Design review of a minibinder against D-glycero-beta-D-manno-heptose 1-phosphate adenylyltransferase

The starting design is an 89-residue, three-helix minibinder that lays its third helix across the target, D-glycero-beta-D-manno-heptose 1-phosphate adenylyltransferase. All structures and binding outcomes here are computed, not measured in the lab.

Target sequence: MSKEKIKTIRELKKIAENLKKQNKRIVTTNGVFDILHMGHLRYLQEAKKLGDILIVAINSDSSVRKIKGPKRPLNNENDRAEMLASLQCIDFVAIFDEENPIKFLEEVKPDVHAKGGDYKMSQIIEKGTVEKNNGKIVLIPMVKGYSTTEFINKIIDAYRKQ

Starting design: DKPREELKKWIEEVAVGFGEKHKKIFEKEAAKLLKLFDKYVAKFLKDPNNEKIAEELKDAIYFILAQASKIASKIKLKAREEEKKEKKS

Folding the sequences together gives this model.
């Protein structure tokens, strides 16, 4: 069931082409999604509202190690993909090996690519790729209080103040 | 213990929407994660300014959050499979 949502980029190209013929609005987003929390869920639910189909592209384990270093990811790519696929709001999940989603976006050609509202538009290197294919970037407002790093630091600080 | 209760609350939020059966399964697993947390907190409280020990506690909390998400996702998948079987029957 949920594993059926996990597709190769080649499979997604064909799926996206067929969905566009059905006049379905395709939304994408990307990220590591190593530790899923309610902030991610609310973000993904808002992204789904931007269209009919939500496709999430996640970094492979090797991609994460290049970006975050050798201690990451805590959850391997198959577990991360399966955890996302378990969410009702997500229709498909893809894994990419590159350090950015540009190749994935070139193949899928979404109508909307969603990013967190904490990004500056100049930091979104995939913007050109999305707009070239007549899509647009939509920023989703940041959900306060769900930074894993901030939460963990608050726990450390609270015990030090005791 | 306020920091412990905040972690427990954070963990339990990933199980929002579970039925009673699956919530109890998750709570049993969450209790094991909180025991692990308590072990690392006890070590940290003995020497709270030791940065190595602080890093060990941070790493443990990361692990706990990852495990809670993983467990909740597996429970969600099992619950959906059970629902599918009931609809076929």
């Amino acid at each position: 069931m949920s594993k059926e949502k996990i597709k190769t980029i080649r499979e997604l190209k064909k799926i996206a082409e067929n969905l566009k013929k059905q006049n379905k609005r395709i939304v994408t987003t990307n990220g590591v999604f190593d530790i899923l929390h309610m902030g991610h869920l609310r973000y993904l639910q808002e992204a789904k509202k931007l269209g009919d189909i939500l496709i999430v592209a996640i970094n492979s384990d090797s991609s994460v190690r290049k970006i975050k270093g050798p201690k990451r990811p805590l959850n391997n790519e198959n577990d991360r993909a399966e955890m996302l696929a378990s969410l009702q709001c997500i229709d498909f999940v893809a894994i990419f090996d590159e350090e950015n989603p540009i190749k994935f976006l070139e193949e899928v050609k979404p109508d909307v690519h969603a990013k967190g509202g904490d990004y500056k538009m100049s930091q979104i290197i995939e913007k050109g790729t999305v707009e070239k294919n007549n899509g647009k970037i939509v920023l989703i407002p940041m959900v306060k209080g769900y930074s894993t790093t901030e939460f963990i630091n608050k726990i450390i600080d609270a015990y030090r103040k005791q | 213990d306020k920091p412990r209760e905040e972690l427990k609350k954070w963990i339990e939020e990933v199980a929002v929407g579970f039925g009673e059966k699956h919530k109890k399964i998750f709570e049993k697993e969450a209790a094991k994660l909180l025991k692990l947390f308590d072990k690392y907190v006890a070590k940290f409280l003995k020497d709270p300014n030791n940065e190595k020990i602080a890093e060990e506690l941070k790493d443990a909390i990361y692990f706990i959050l990852a495990q809670a998400s993983k467990i909740a996702s597996k429970i969600k998948l099992k619950a959906r499979e059970e629902e599918k079987k009931e609809k076929k029957s």

All three binder helices gather around the target's C-terminal helix, covering its Phe151, Ile152, Ile155, Ile156 and Tyr159. Helix 3 continues over the target's Ile35 loop toward target Met83 and Ser86. Each candidate alters the template, the best design so far. Changed residues belong to the binder, and their contact partners to the target.

The first candidate is Leu77Phe/Arg80Gln, in helix 3. Leu77 rests against target Ser2, Glu82 and Ser86, while Arg80 hydrogen-bonds to the Ser86 backbone near target Lys5. Computed binding goes up sharply, and this becomes the template. Phe77 touches Ser2, and Gln80 hydrogen-bonds to it. Relief of charge repulsion with Lys5 may contribute, though neither change is tested alone.

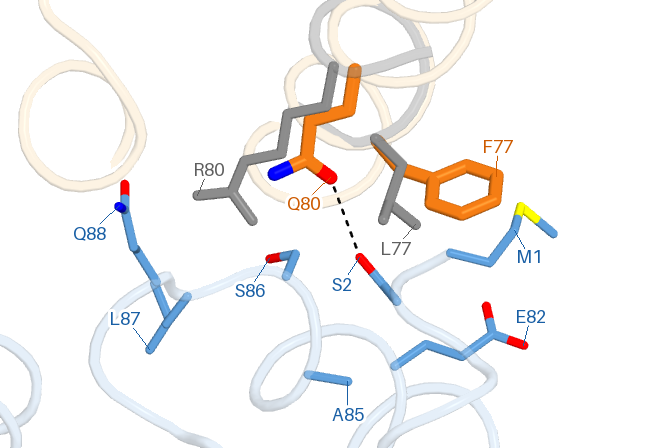
Leu77Phe/Arg80Gln near target Ser2 and Ser86, with old side chains gray, new ones orange and target residues blue. In every panel, a dashed line is a polar contact in that particular model; only those that persist from model to model count as bonds in the text.

Trp10Phe/Lys28Ala/Tyr62Glu spans all three helices. Trp10 touches target His37, Tyr146 and Phe151, and Lys28 has no steady partner. Tyr62 meets Leu74, Thr148 and Ile152 and hydrogen-bonds to Thr149. The changes are predicted to weaken binding greatly. The binder cannot be placed reliably, so lost aromatic surface is only a possible cause.

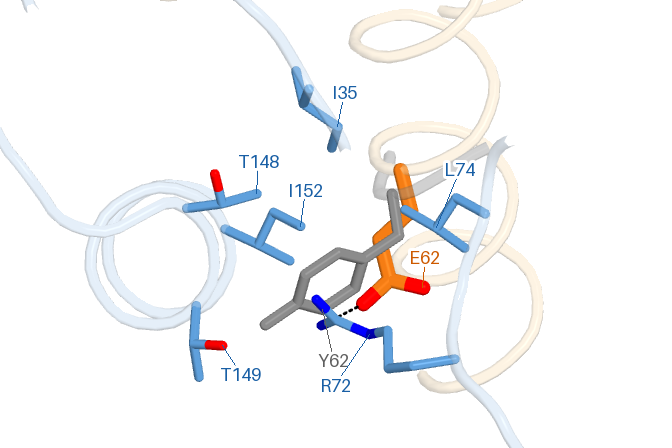
Tyr62Glu near target Leu74, Thr149 and Ile152.

In Pro3Gln/Ser73Ala, the helix 1 proline lies against target Ile155 and Tyr159, and the helix 3 serine against Met83. Computed binding goes down steeply. Both replacements keep those partners, and Gln3 adds Ala158. Binder Lys74 loses its salt bridge to target Asp79, but the local contacts do not explain the drop.

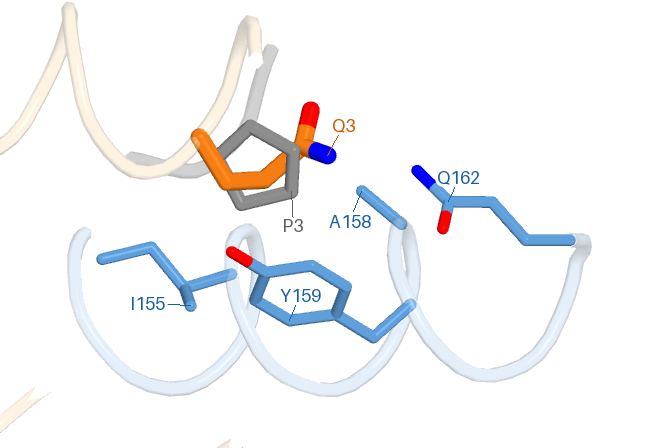
Pro3Gln beside target Ile155, Ala158 and Tyr159.

Glu6His/Leu57Met/Leu65Gly replaces residues touching target Phe151, Ile156 and Ile35, respectively. This candidate is much less likely to bind, by the model. Met57 adds Tyr159, but His6 and Gly65 only graze their partners. Glycine removes a hydrophobic side chain and may also loosen helix 3.

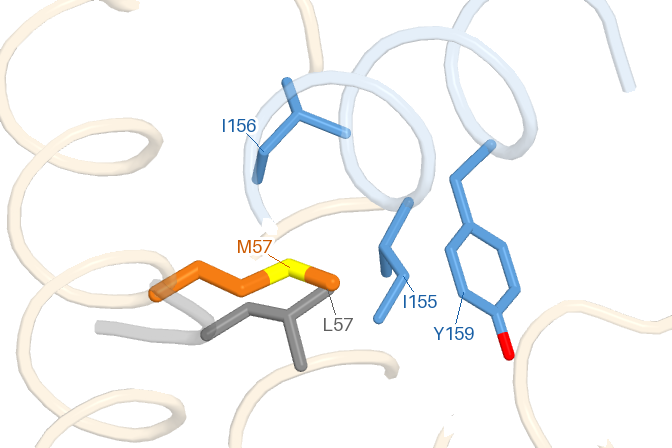
Leu57Met beside target Ile156 and Tyr159.

Val14Leu/Ser73Ala/Lys76Arg alters a helix 1 contact with target His37 and helix 3 contacts with Met83 and Ser86. It is predicted to strengthen binding and becomes the template. Leu14 reaches Leu36, Ala73 stays on Met83, and Arg76 hydrogen-bonds to Ser86 while touching Leu87. Better coverage of these target leucines may outweigh the salt bridges that binder Lys74 loses.

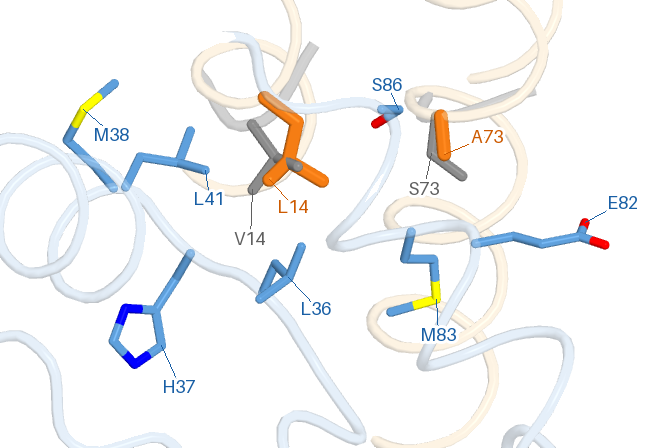
Val14Leu/Ser73Ala with target Leu36, His37 and Met83.

In Arg4Lys/Tyr62Glu/Leu65Asn, Arg4 skims target Tyr159, Tyr62 sits among Ile35, Leu74 and Ile152, and Leu65 covers Ile35. Computed binding goes down sharply, leaving no dependable placement. Putting polar groups on neighboring helical turns plausibly suits this hydrophobic patch poorly.

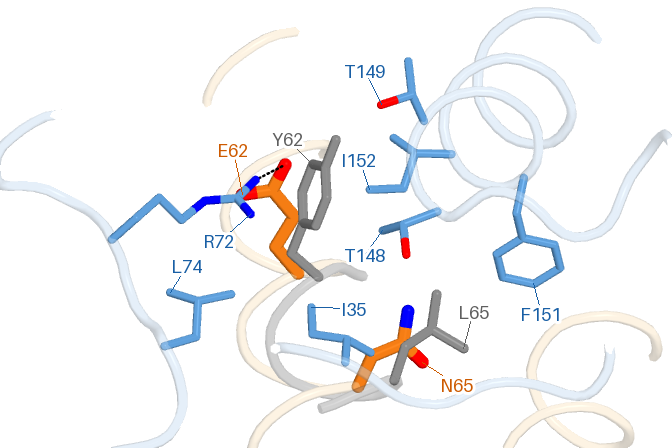
Tyr62Glu/Leu65Asn with target Ile35, Leu74 and Ile152.

Next is Asp1Val/Ser69Trp/Glu81Arg. Asp1 hydrogen-bonds to target Tyr159 and Ser69 to the Leu36 backbone, while Glu81 brushes Met1. The set is predicted to diminish binding. Trp69 reaches Leu36, Met83 and Leu87, but Val1 and Arg81 find no steady partners. The added bulk may not repay the lost hydrogen bonds.

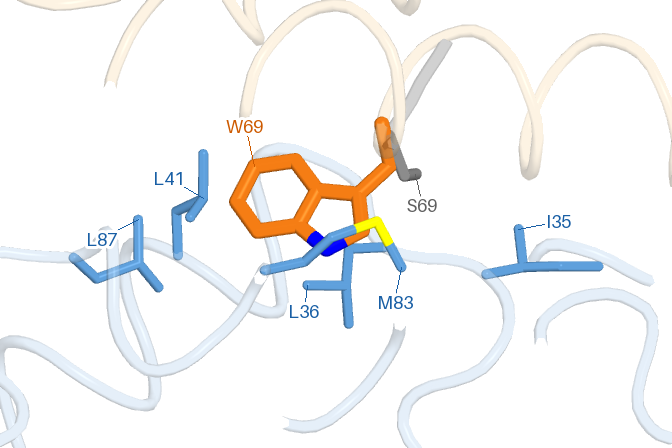
Ser69Trp among target Leu36, Met83 and Leu87.

Phe37Tyr/Ala66Leu changes a helix 2 ring lying on target Ile155 and Tyr159, and a helix 3 alanine against Leu74 and Asn75. Computed binding goes down. Tyr37 gains a hydrogen bond to Tyr159 but leaves Ile155, and Leu66 touches Asn75 without the former backbone hydrogen bond. Binder Leu65 also leaves target Ile35, suggesting that the larger residues disturb the fit.

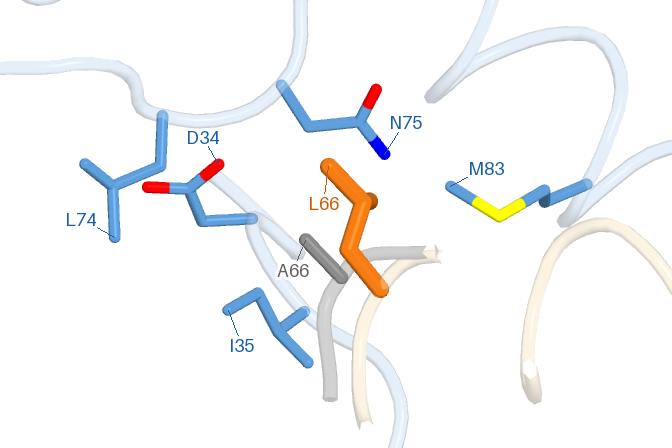
Ala66Leu near target Ile35, Leu74 and Asn75.

Glu51Asp/Arg76Val/Gln80Phe involves both ends of helix 3, where Glu51 pairs with target Arg160 and the other two hydrogen-bond to Ser86. By the model, this candidate is less likely to bind. Asp51 keeps the salt bridge, Val76 hardly reaches Ser86, and Phe80 meets Met1. Losing the polar links to Ser86 is a plausible cost.

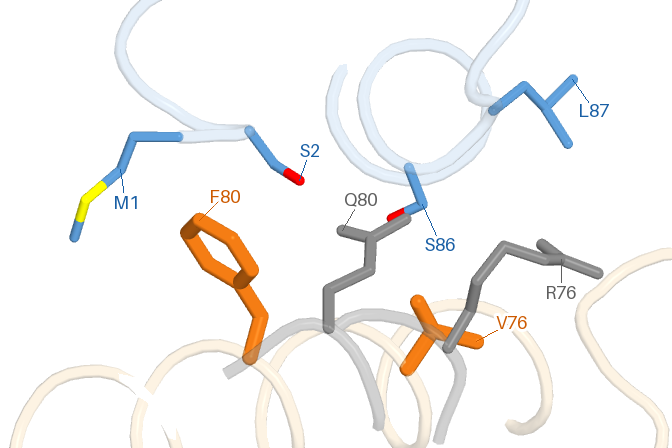
Arg76Val/Gln80Phe near target Met1, Ser86 and Leu87.

In Pro3Glu/Val16Lys/Arg76Phe, Pro3 touches target Ile155 and Tyr159, the loop residue Val16 touches Met38, and Arg76 holds Ser86 and Leu87. The changes are predicted to weaken binding markedly. Glu3 adds Ala158, but Lys16 leaves Met38, and Phe76 meets Ser86 without a hydrogen bond. Either loss could matter.

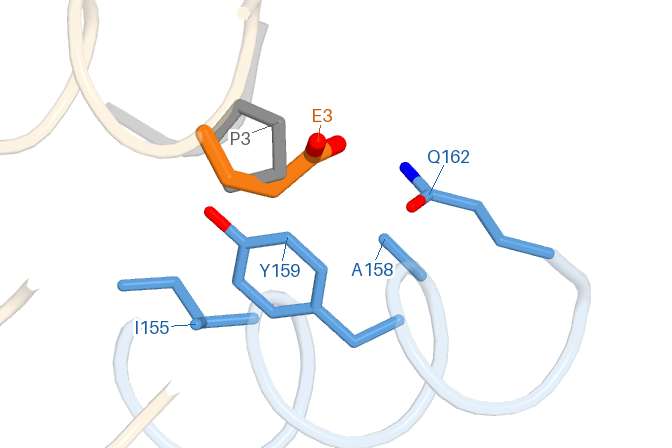
Pro3Glu beside target Ile155, Ala158 and Tyr159.

Phe63Arg/Leu65Phe/Ala73Asn lies within helix 3, where Phe63 grazes target Leu74, Leu65 covers Ile35 and Ala73 meets Met83. Computed binding goes down a long way. Arg63 has no steady partner, Phe65 adds Thr148, Phe151 and Ile152, and Asn73 hydrogen-bonds to Ser86. Binder residues 66, 69 and 70 all lose contacts, so the extra bulk may displace the helix.

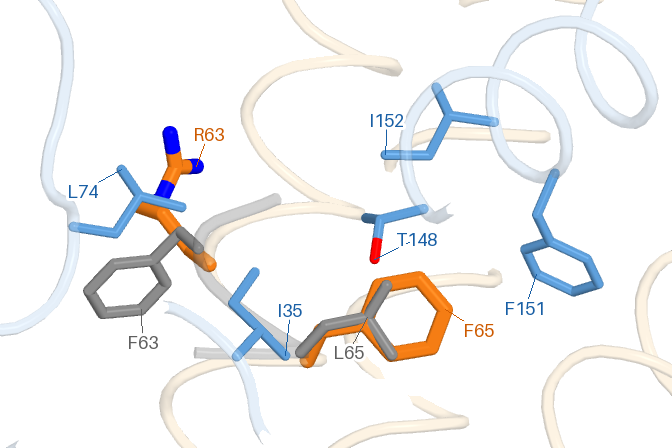
Phe63Arg/Leu65Phe with target Ile35, Leu74 and Phe151.

In Leu14Phe/Ser69Ala/Phe77Lys, Leu14 touches target Leu36, Ser69 hydrogen-bonds to that residue's backbone, and Phe77 covers Ser2, Glu82, Ala85 and Ser86. The model makes this candidate far less likely to bind. Phe14 adds His37, but Ala69 lacks the bonding hydroxyl and Lys77 makes no lasting contact, which probably loosens the hold of helix 3.

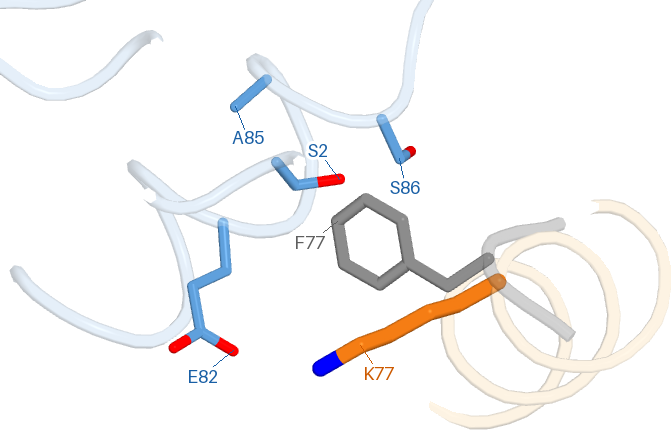
Phe77Lys near target Ser2, Glu82, Ala85 and Ser86.

Tyr62Arg/Phe63Tyr replaces the tyrosine that spans target Ile35, Leu74, Thr148, Thr149 and Ile152, along with its neighbor at the edge of Leu74. Computed binding is about level, and the template stays. Arg62 keeps only Ile152, and Tyr63 has no steady partner. Tyr62 apparently matters less than its contacts suggest.

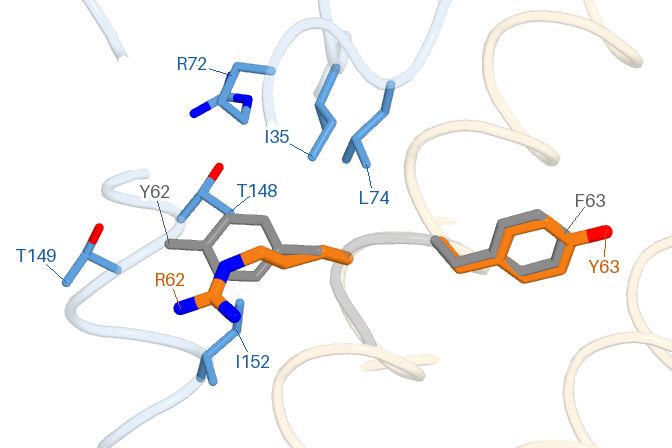
Tyr62Arg/Phe63Tyr near target Leu74 and Ile152.

Tyr62Glu/Ala73Gly changes the same tyrosine and the alanine on target Met83. Predicted binding is essentially unchanged, and neither change is kept. Glu62 touches Leu74 and forms a salt bridge with target Arg72, perhaps offsetting lost packing, while Gly73 only skims Met83 and Ser86. The earlier drops involving Glu62 may therefore owe more to its companion changes.

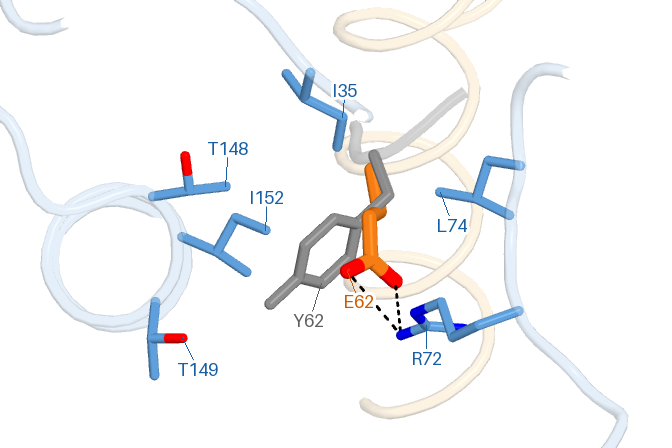
Tyr62Glu beside target Arg72 and Leu74.

Asp1Glu/Leu7Glu/Glu51Gln alters the partners of target Tyr159, Phe151 and Arg160, respectively. It is predicted to diminish binding severely, and no reliable bound arrangement emerges. A charge against the Phe151 ring is probably costly, and neutral Gln51 cannot form a salt bridge.

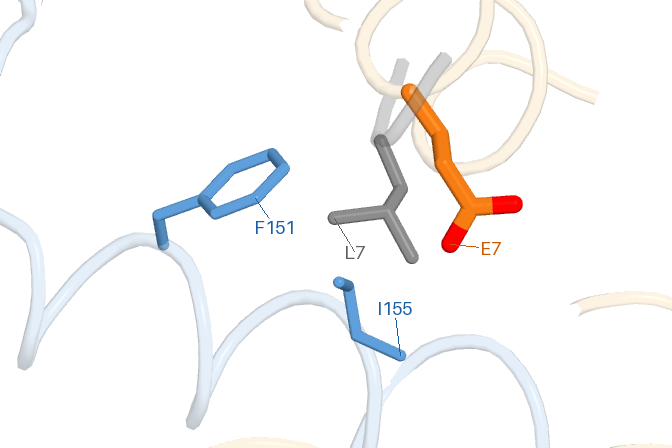
Leu7Glu, overlaid on the template's pose, near target Phe151 and Ile155.

In Pro3Gln/Ile61Leu/Ala72Met, Pro3 meets target Ile155 and Tyr159, Ile61 meets Ile152 and Ile155, and Ala72 has no steady partner. The set is predicted to boost binding and becomes the template. Gln3 adds Ala158, Leu61 keeps both isoleucines, and Met72 reaches Leu87. Broader hydrophobic contact may be responsible, but the credit cannot be divided, and Gln3 also appears in an earlier losing candidate.

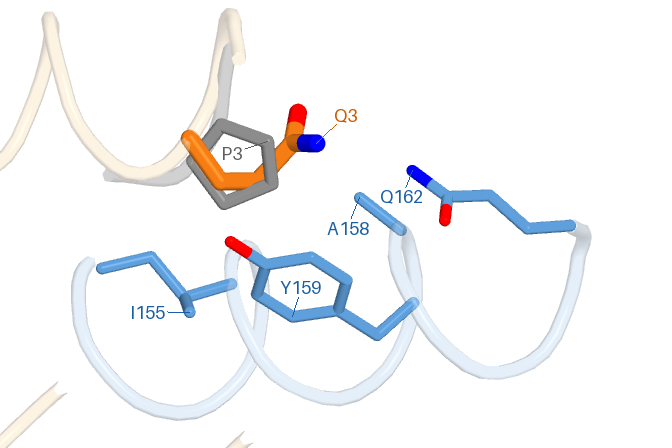
Pro3Gln with target Ile155, Ala158 and Tyr159.

Trp10Leu/Ala73Ser changes the helix 1 tryptophan lying across target His37, Tyr146, Ser147 and Phe151, and the alanine on Met83. Computed binding goes down sharply. Ser73 retains Met83, but Leu10 keeps only Tyr146 and Phe151, and binder Leu14 and Met72 leave target Leu36 and Leu87. The broad indole ring may help seat the binder between the target's loops.

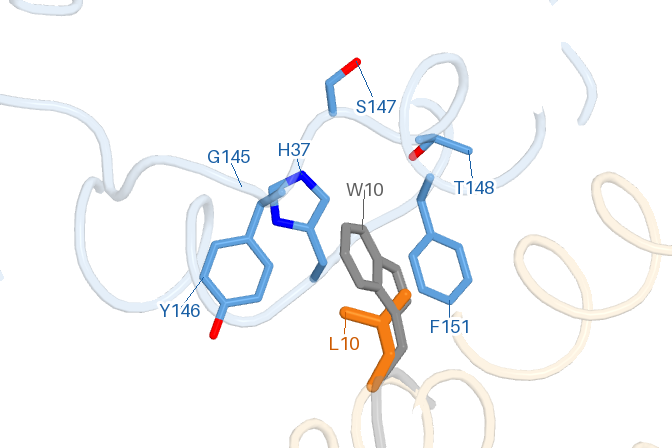
Trp10Leu among target His37, Tyr146, Ser147 and Phe151.

The best design overall carries Pro3Gln/Val14Leu/Ile61Leu/Ala72Met/Ser73Ala/Lys76Arg/Leu77Phe/Arg80Gln. Its interface is modelled with confidence, and its computed binding is far above that of the starting design.

Final design: DKQREELKKWIEELAVGFGEKHKKIFEKEAAKLLKLFDKYVAKFLKDPNNEKIAEELKDALYFILAQASKIMAKIRFKAQEEEKKEKKS

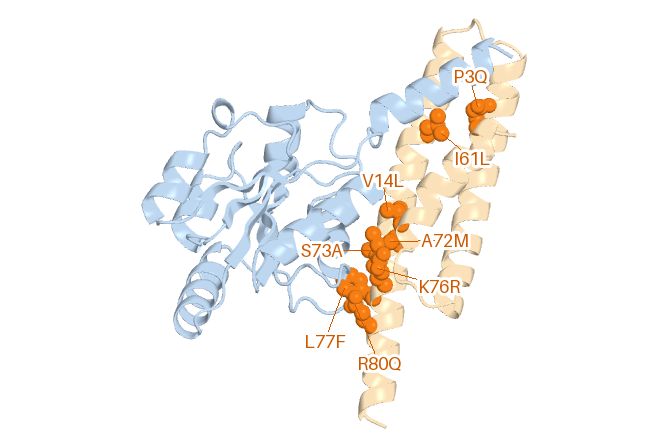
The final complex, with the target pale blue, the binder pale orange and side chains that differ from the start as orange spheres.

The predictions favor a hydrophobic cradle for the target's C-terminal helix, built from binder Leu7, Phe37, Phe44, Leu57 and Leu61, with an acid at 51 facing target Arg160. In the middle, they favor tryptophan at binder position 10, leucines at 14 and 65, small residues at 66 and 73, and Ser69 bonded to the target's Leu36 backbone. Around target Ser86 and Leu87, the preferred set is nonpolar Met72 and Phe77 with long, polar Arg76 and neutral Gln80. Binder position 62 can tolerate either charge in some combinations.

Because every candidate combines changes, these preferences are inferences. The predictions argue against shrinking Trp10, placing charge at binder positions 7 or 77, enlarging 66 or 69, and replacing Leu65 with a tiny, polar or aromatic residue.